Engineer: The target is a DUF1508 domain-containing protein from Methylobacterium: MSDIQTDTYPFSLDVEPVGESGSLFQWSIRKNGKLHQRSDRKHPTEAKARAHGEAEIERLIRDRGR

The starting binder is a nanobody: QVQLQESGGGLVQAGGSLRLSCAASGSTSSILWVDWDRQAPGKQRELVATIFKSGGTDYADSVKGRFTISRDNAKNTVYLQMNSLKPEDTAVYYCNAGLLLSNGNIRIYWGQGTQVTVSS

Predicted complex (target, then binder):
């Protein structure tokens, strides 16, 4: 046993299908389990929603104070 | 999971240069950013530089203009080019990476560190 276990970062990103048809996708960012931000628009694919959400995580991380 | 291995540390005279490497293996496509941190004995760990998946970079004020973080995606390796080194740059340098997991959580993985010693 020698590997260092890492901590969970306070932000998380989820991508979920939305609408009755489930054909569009929305991302949600939570901070410590509580909803912090949700995409303003719905995305045509899971991959596009995830990429947009990842860019927003980057923005939040850049604001974390250095 | 990802594993990070730092290399390139050593002893160098003030004014000299070193290039640190952080080689990543495993689930590297899930990496959202890589940081270099450093910790000198008796001091708090400090963030030195960050490179994001997008290619964006940020630096601590103490190293701006002297250090450059960069990435070679083909080699899954992040570099820290350290120029104009000063004795106060002496520290153990760690790379760490934030990974987006399939469950939506972000987890931080750390390397073991590489010693940089700058003599006057």
């Amino acid at each position: 046993m020698s590997d260092i276990q890492t901590d969970t970062y306070p932000f998380s990103l989820d991508v979920e299908p939305v609408g009755e048809s489930g054909s569009l996708f929305q991302w949600s960012i939570r901070k410590n389990g509580k909803l912090h931000q949700r995409s303003d628009r719905k995305h045509p694919t899971e991959a596009k929603a995830r990429a947009h959400g990842e860019a927003e995580i980057e923005r939040l991380i850049r604001d974390r104070g250095r | 999971q990802v594993q990070l291995q730092e290399s390139g540390g050593g002893l160098v005279q003030a004014g000299g240069s070193l290039r640190l490497s952080c080689a990543a293996s495993g689930s590297t496509s899930s990496i959202l950013w890589v940081d270099w941190d450093r910790q000198a004995p008796g001091k708090q760990r400090e963030l030195v530089a960050t490179i994001f998946k997008s290619g964006g970079t940020d630096y601590a004020d103490s190293v701006k203009g002297r250090f450059t973080i960069s990435r070679d995606n083909a080699k899954n390796t992040v570099y820290l080019q350290m120029n104009s080194l000063k004795p106060e740059d002496t520290a153990v340098y760690y790379c760490n990476a934030g990974l987006l997991l399939s469950n939506g959580n972000i987890r931080i993985y750390w390397g073991q560190g590489t010693q940089v010693t700058v003599s006057s």

Where does it sit?

Analyst: Across two target features: a stretch of strand from Thr6 to Asp14, and a helix face bearing Glu54, Ile57, Glu58, Ile61 and Arg62. The binder's CDR3 pairs with the strand, while CDR1 and CDR2 meet the helix. Numbering is sequential along each chain. All structures and binding outcomes here are computed, not measured.

Engineer: Does L32K/D35E/F52W bind more tightly than the starting design?

Analyst: No, predicted binding is weaker. Originally, Leu32 and Asp35 in CDR1 meet the target's Glu54 and Arg64, and Phe52 in CDR2 rests on its Glu58, Ile61 and Arg62. The variant cannot be placed reliably, so no single mutation can be blamed.

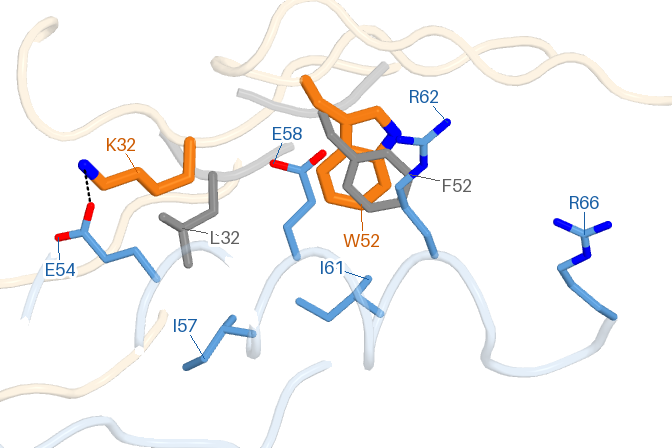
F52W and L32K near target Glu54, Glu58, Ile61 and Arg62, with old side chains gray, new ones orange and target residues blue. Here and below, any dashes link polar atoms that lie close in one sampled model; some don't hold up in repeat predictions, and the text doesn't count them.

Engineer: Would you expect R107T to loosen the hold?

Analyst: No, it tightens the modelled hold. In CDR3, Arg107 only grazes the target's Thr6, Asp7 and Thr8. Threonine settles against Thr6, and the binder's Tyr109 gains contact with target Ile4. A residue that favors extended backbone may suit this strand pairing. This becomes the current lead.

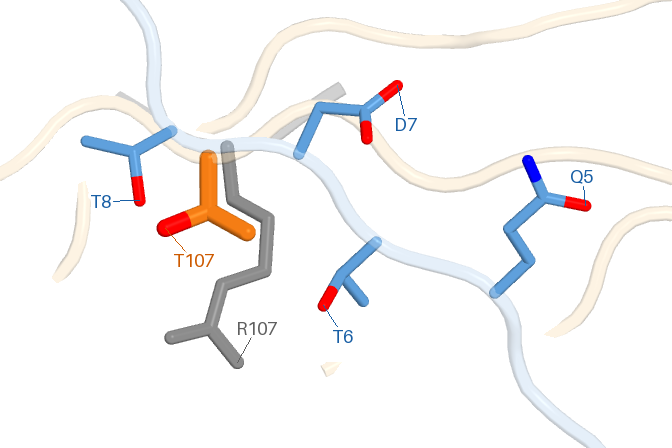
R107T beside target Thr6, Asp7 and Thr8.

Engineer: Is the effect of I108T on affinity positive, negative or null?

Analyst: Negative, by prediction. This CDR3 position keeps its backbone hydrogen bond with target Asp7, but threonine loses isoleucine's packing on target Tyr9. The binder's Thr57 and Trp110 also lose hydrogen bonds. The aromatic ring probably needs a larger, nonpolar partner.

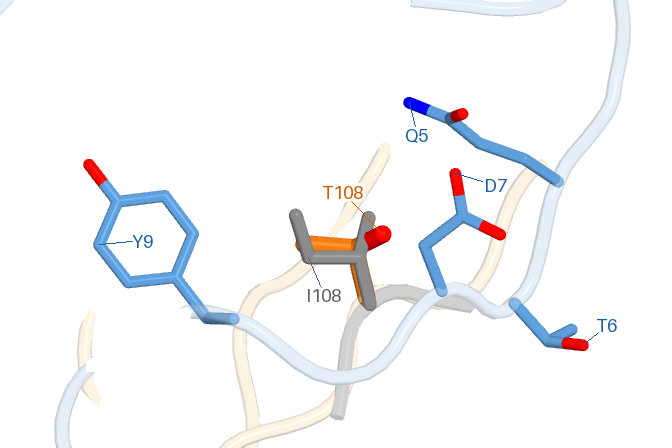
I108T beside target Asp7 and Tyr9.

Engineer: Is binding diminished with Y109I?

Analyst: Yes, predicted binding drops. Tyr109 in CDR3 lies against the target's Ile4 and Thr6, whereas isoleucine finds no lasting contact. The binder's neighboring Trp110 also loses its backbone bond and packing with target Gln5, so the cost may involve that whole end of the pairing.

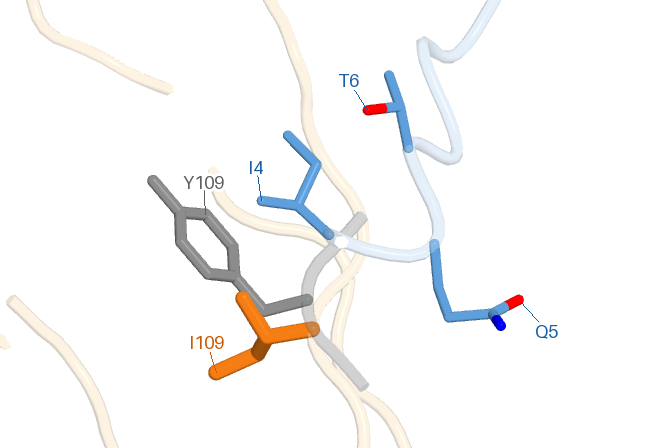
Y109I near target Ile4, Gln5 and Thr6.

Engineer: Would T50D destabilize the complex?

Analyst: No, predicted stability stays about the same. Thr50 in CDR2 just brushes target Arg66. Aspartate could in principle pair with that arginine, but it makes no consistent contact. A nearby opposite charge does not guarantee a salt bridge, and the lead keeps threonine.

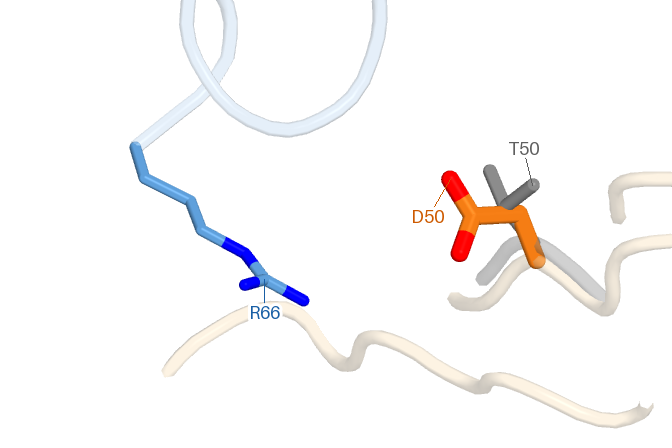
T50D near target Arg66.

Engineer: Does T107M reduce the binder's grip?

Analyst: No, the computed grip is essentially unaffected. Methionine trades threonine's contact with target Thr6 for packing on Asp7 and Thr8. This CDR3 position seems to accept either uncharged side chain, and Thr107 stays.

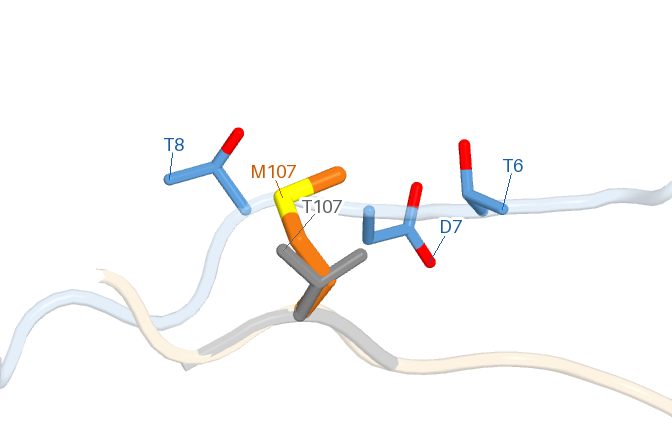
T107M beside target Thr6, Asp7 and Thr8.

Engineer: Does S54T bind more tightly than the current lead?

Analyst: No, it is predicted to bind more weakly. Both serine and threonine at this CDR2 position hydrogen-bond to target Glu58, but the binder's Asp58 loses its salt bridge to target Arg62. The loop may shift, though the contacts do not show why.

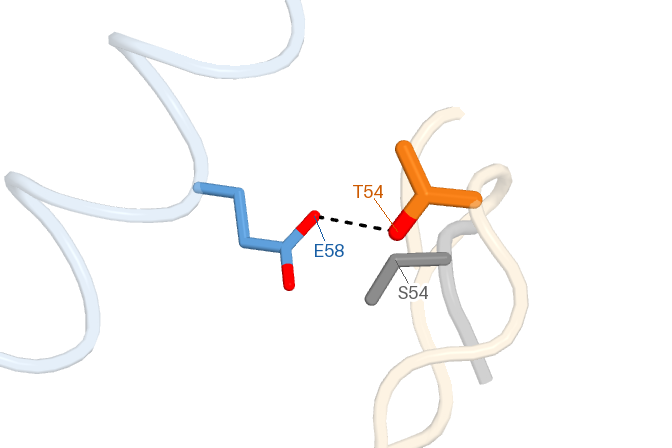
S54T beside target Glu58.

Engineer: Would W33F loosen the hold?

Analyst: Yes, the modelled hold loosens. Trp33 in CDR1 spans the target's Tyr9, Ile61 and Arg66, linking strand and helix. The smaller phenylalanine reaches only the first two, and the binder's Tyr109 and Trp110 lose contacts along the strand.

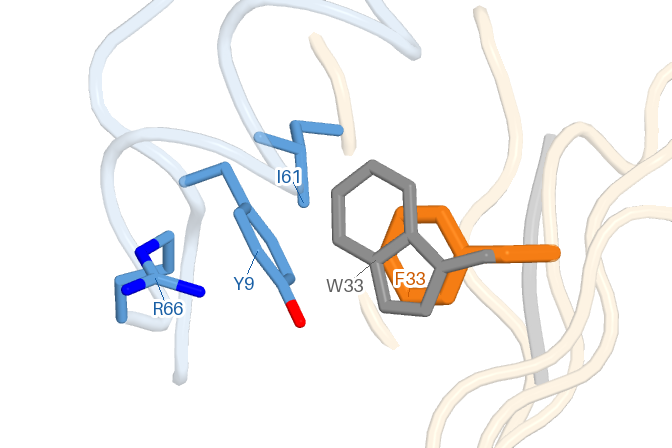
W33F among target Tyr9, Ile61 and Arg66.

Engineer: And is W33M positive, negative or null for affinity?

Analyst: Strongly negative in the prediction. Methionine retains only target Tyr9. The binder's Trp110 picks up target Asp3, but its Thr107 and Tyr109 lose their packing. The trend from tryptophan through phenylalanine to methionine suggests that this spot needs a broad aromatic surface.

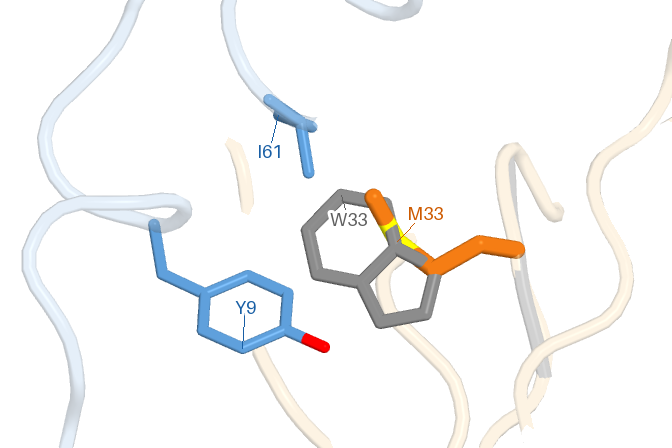
W33M near target Tyr9 and Ile61, with the old binder laid onto the new pose.

Engineer: Is binding diminished with F52Y/I108T?

Analyst: Yes, predicted binding falls sharply. Tyr52 in CDR2 keeps the target's Glu58 and Arg62 but loses Ile61. Thr108 in CDR3 loses both the packing on target Tyr9 and the backbone bond with Asp7. I108T is already unfavorable alone, and the tyrosine may add to that by giving up a hydrophobic contact.

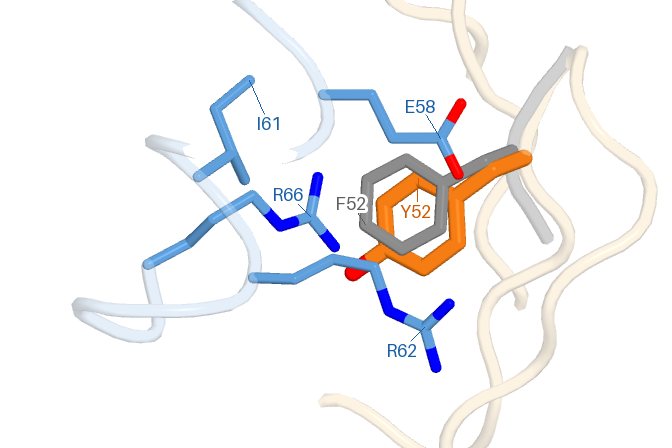
F52Y near target Glu58, Ile61 and Arg62.

Engineer: Would W33R/G104D/N105G destabilize the complex?

Analyst: Yes, it is likely to be greatly destabilized, and no dependable pose emerges. In the lead, CDR3's Gly104 makes a backbone bond with target Leu13, and Asn105 skims target Ser12. Losing CDR1's Trp33 is a plausible cause, given the other replacements there, but this step cannot separate the three.

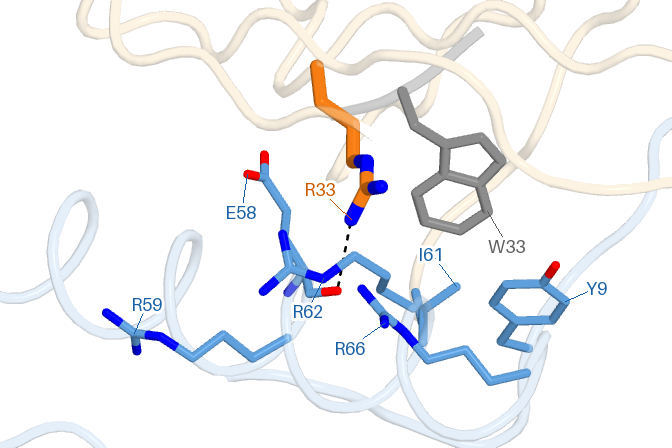
W33R near target Tyr9, Ile61, Arg62 and Arg66.

Engineer: Does F52M/I106Y/T107I reduce the grip?

Analyst: Yes, the predicted grip is far weaker, again without a trustworthy pose. In the lead, CDR3's Ile106 bonds to the backbone of target Tyr9 and packs among Tyr9, Phe11 and Ile57. Tyrosine might crowd that space, but the binder's Phe52 on the helix and Thr107 on the strand are replaced too.

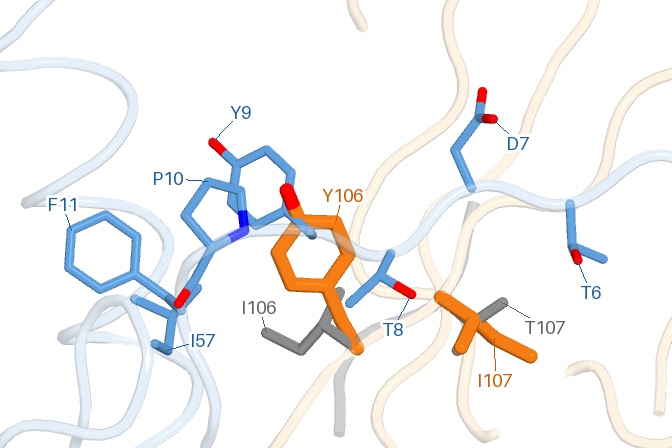
I106Y and T107I near target Thr6, Tyr9, Phe11 and Ile57, with the variant laid onto the earlier design's pose.

Engineer: Does N103R/I106G/Y109D bind more tightly than the current lead?

Analyst: Yes, it is predicted to, and it becomes the current lead. All three mutations lie in CDR3. Gly106 gives up isoleucine's packing but makes backbone bonds with both Tyr9 and Phe11 of the target. Position 103 trades a faint touch on target Asp14 for one on Ser12, and Asp109 merely grazes target Gln5, without tyrosine's packing.

The surroundings rearrange too. The binder's Leu32 and Lys53 gain packing on the helix and its Leu99 bonds to target Tyr9, while its Gly104 loses the bond to target Leu13, and its Leu100 and Thr107 each lose a contact. Glycine may let the loop lie closer, but the credit belongs to the set.

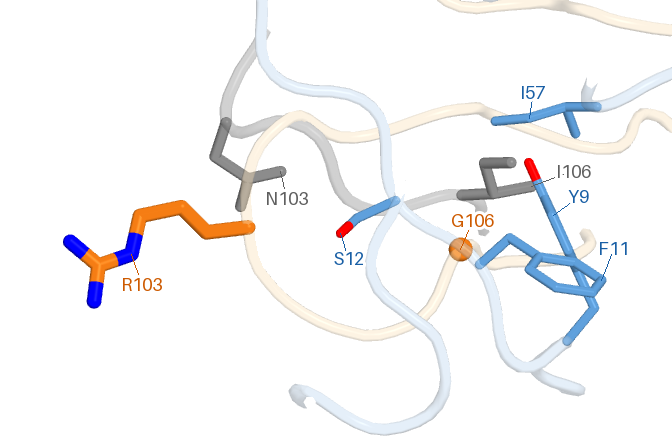
I106G and N103R near target Tyr9, Phe11, Ser12 and Ile57.

Engineer: Would G106S loosen the hold?

Analyst: Yes, the modelled hold loosens, and the binder adopts a different pose. Instead of pairing with the target's Tyr9 and Phe11, Ser106 hydrogen-bonds to its Asp40 and Arg41 and leans on His52. Even a small side chain may disturb this loop's fit to the strand.

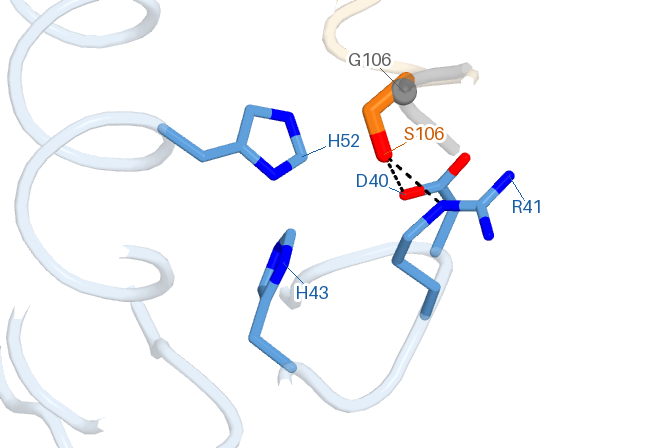
G106S near target Asp40, Arg41 and His52, with the old binder laid onto the new pose.

Engineer: Is F52W by itself positive, negative or null for affinity?

Analyst: Positive, as computed, so it joins the current lead. Tryptophan in CDR2 covers the same target residues as phenylalanine, Glu58, Ile61 and Arg62, presumably with more surface. This mutation is also part of the unfavorable first step, which shows how companions or a different background can hide a useful change.

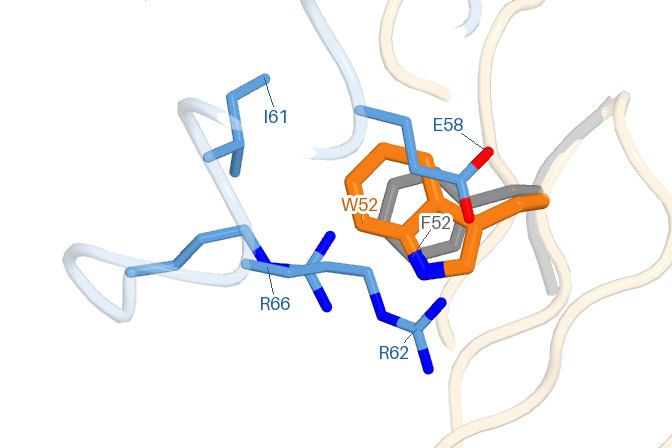
F52W against target Glu58, Ile61 and Arg62.

Engineer: Is binding diminished with S54V/L101F?

Analyst: No, predicted binding is enhanced, and both carry into the current lead. Val54 in CDR2 replaces serine's hydrogen bond to target Glu58 with a backbone one, and packs on Ala55 and Glu58. Phe101 in CDR3 keeps leucine's backbone bond with target Leu13. The binder's Leu32, Trp52 and Lys53 gain contacts, while its Thr50 and Leu100 each lose one.

Valine resembles the unfavorable threonine in shape, so nonpolar character may be what suits this patch of helix. Neither mutation appears alone, however.

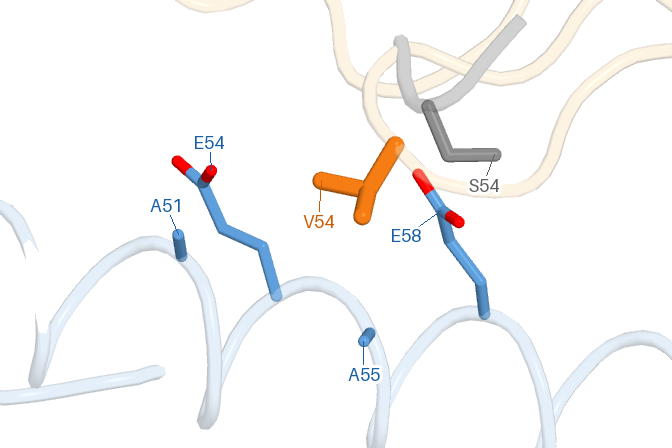
S54V beside target Ala55 and Glu58.

Engineer: Would G106L destabilize the complex?

Analyst: Yes, severely, according to the prediction. Leucine keeps both of glycine's backbone bonds and adds packing on the target's Tyr9, Phe11, Ile57 and Ile61. Yet in CDR2, Lys53 loses its packing on target Glu54, and both Lys53 and Gly55 lose backbone bonds to target Glu58. The added bulk may prop the binder away from the helix.

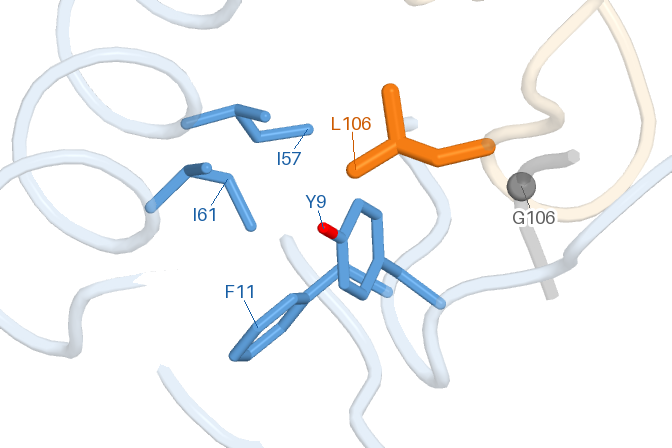
G106L among target Tyr9, Phe11, Ile57 and Ile61.

Engineer: Does L100R/G104S reduce the grip?

Analyst: Yes, the predicted grip is much reduced, with no credible pose. In the lead's CDR3, Leu100 nestles against the target's Ser12, Leu13 and Ile57, while Gly104 lightly touches Phe11 and Ser12. A charge in leucine's largely hydrophobic spot could be costly, though serine might also restrict the loop.

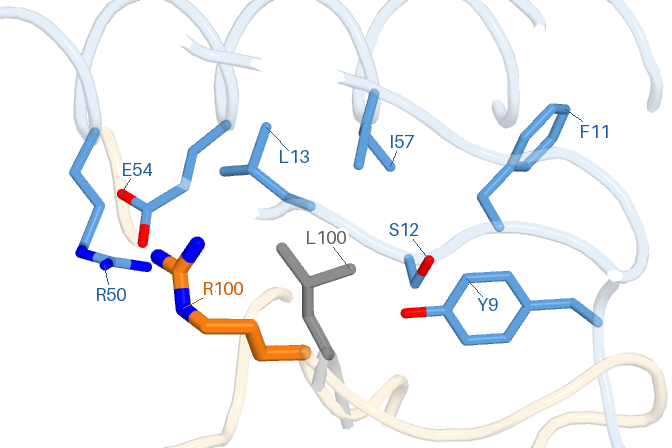
L100R near target Ser12, Leu13 and Ile57, with the variant laid onto the earlier design's pose.

Engineer: Does L100F bind more tightly than the current lead?

Analyst: No, predicted binding is far weaker. The ring leaves the target's Ser12 and Leu13, packing instead on Tyr9, Phe11, Ile57 and Ile61. The binder's Asp35 and Ser102 gain contacts, but its Asn105 and Trp110 lose hydrogen bonds to target Asn32 and Asp7. Shape appears to matter here as well as hydrophobicity.

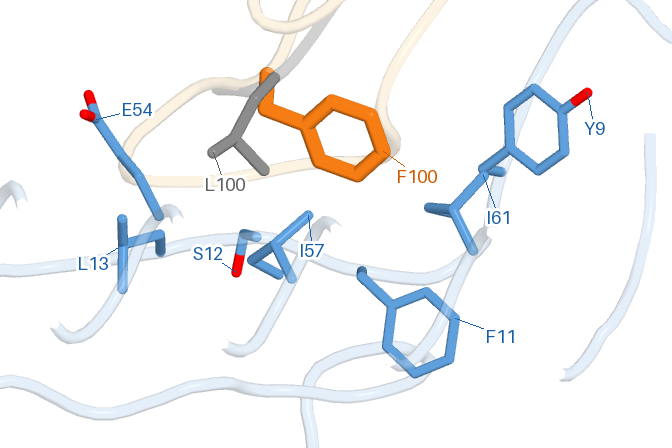
L100F among target Tyr9, Phe11, Leu13, Ile57 and Ile61.

Engineer: Which design is best overall?

Analyst: The one carrying F52W/S54V/L101F/N103R/I106G/R107T/Y109D, which has a confidently modelled interface and is predicted to bind far better than the start: QVQLQESGGGLVQAGGSLRLSCAASGSTSSILWVDWDRQAPGKQRELVATIWKVGGTDYADSVKGRFTISRDNAKNTVYLQMNSLKPEDTAVYYCNAGLLFSRGNGTIDWGQGTQVTVSS

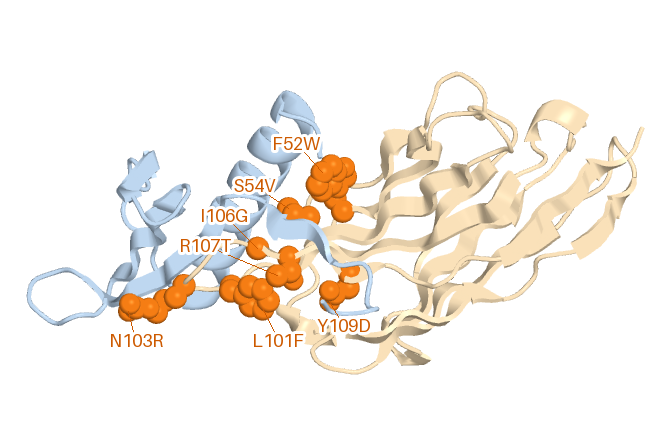
The whole final complex, with the target pale blue, the binder pale orange and side chains that differ from the start shown as orange spheres.

Engineer: What does this target want from a binder?

Analyst: The predictions favor a CDR3 that pairs backbone to backbone with the target strand: Phe101 with target Leu13, Gly106 with target Tyr9 and Phe11, and Ile108 with target Asp7. In this loop they prefer glycine at 106, leucine at 100, isoleucine at 108 against target Tyr9, and threonine or methionine over arginine at 107.

On the helix side, they favor broad aromatics, with the binder's Trp33 spanning target Tyr9 and Ile61 and its Trp52 covering target Glu58, Ile61 and Arg62. Valine at binder position 54 fits beside target Ala55, though its benefit is seen only together with Phe101. Around these, the binder's Lys53, Asp58 and Asp35 form salt bridges with the target's Glu54, Arg62 and Arg66, respectively.

They argue against shrinking the binder's Trp33, putting threonine at 54 or 108, enlarging Leu100, or restoring a side chain at 106. Extra packing at one position can come with a weaker predicted complex when contacts elsewhere give way.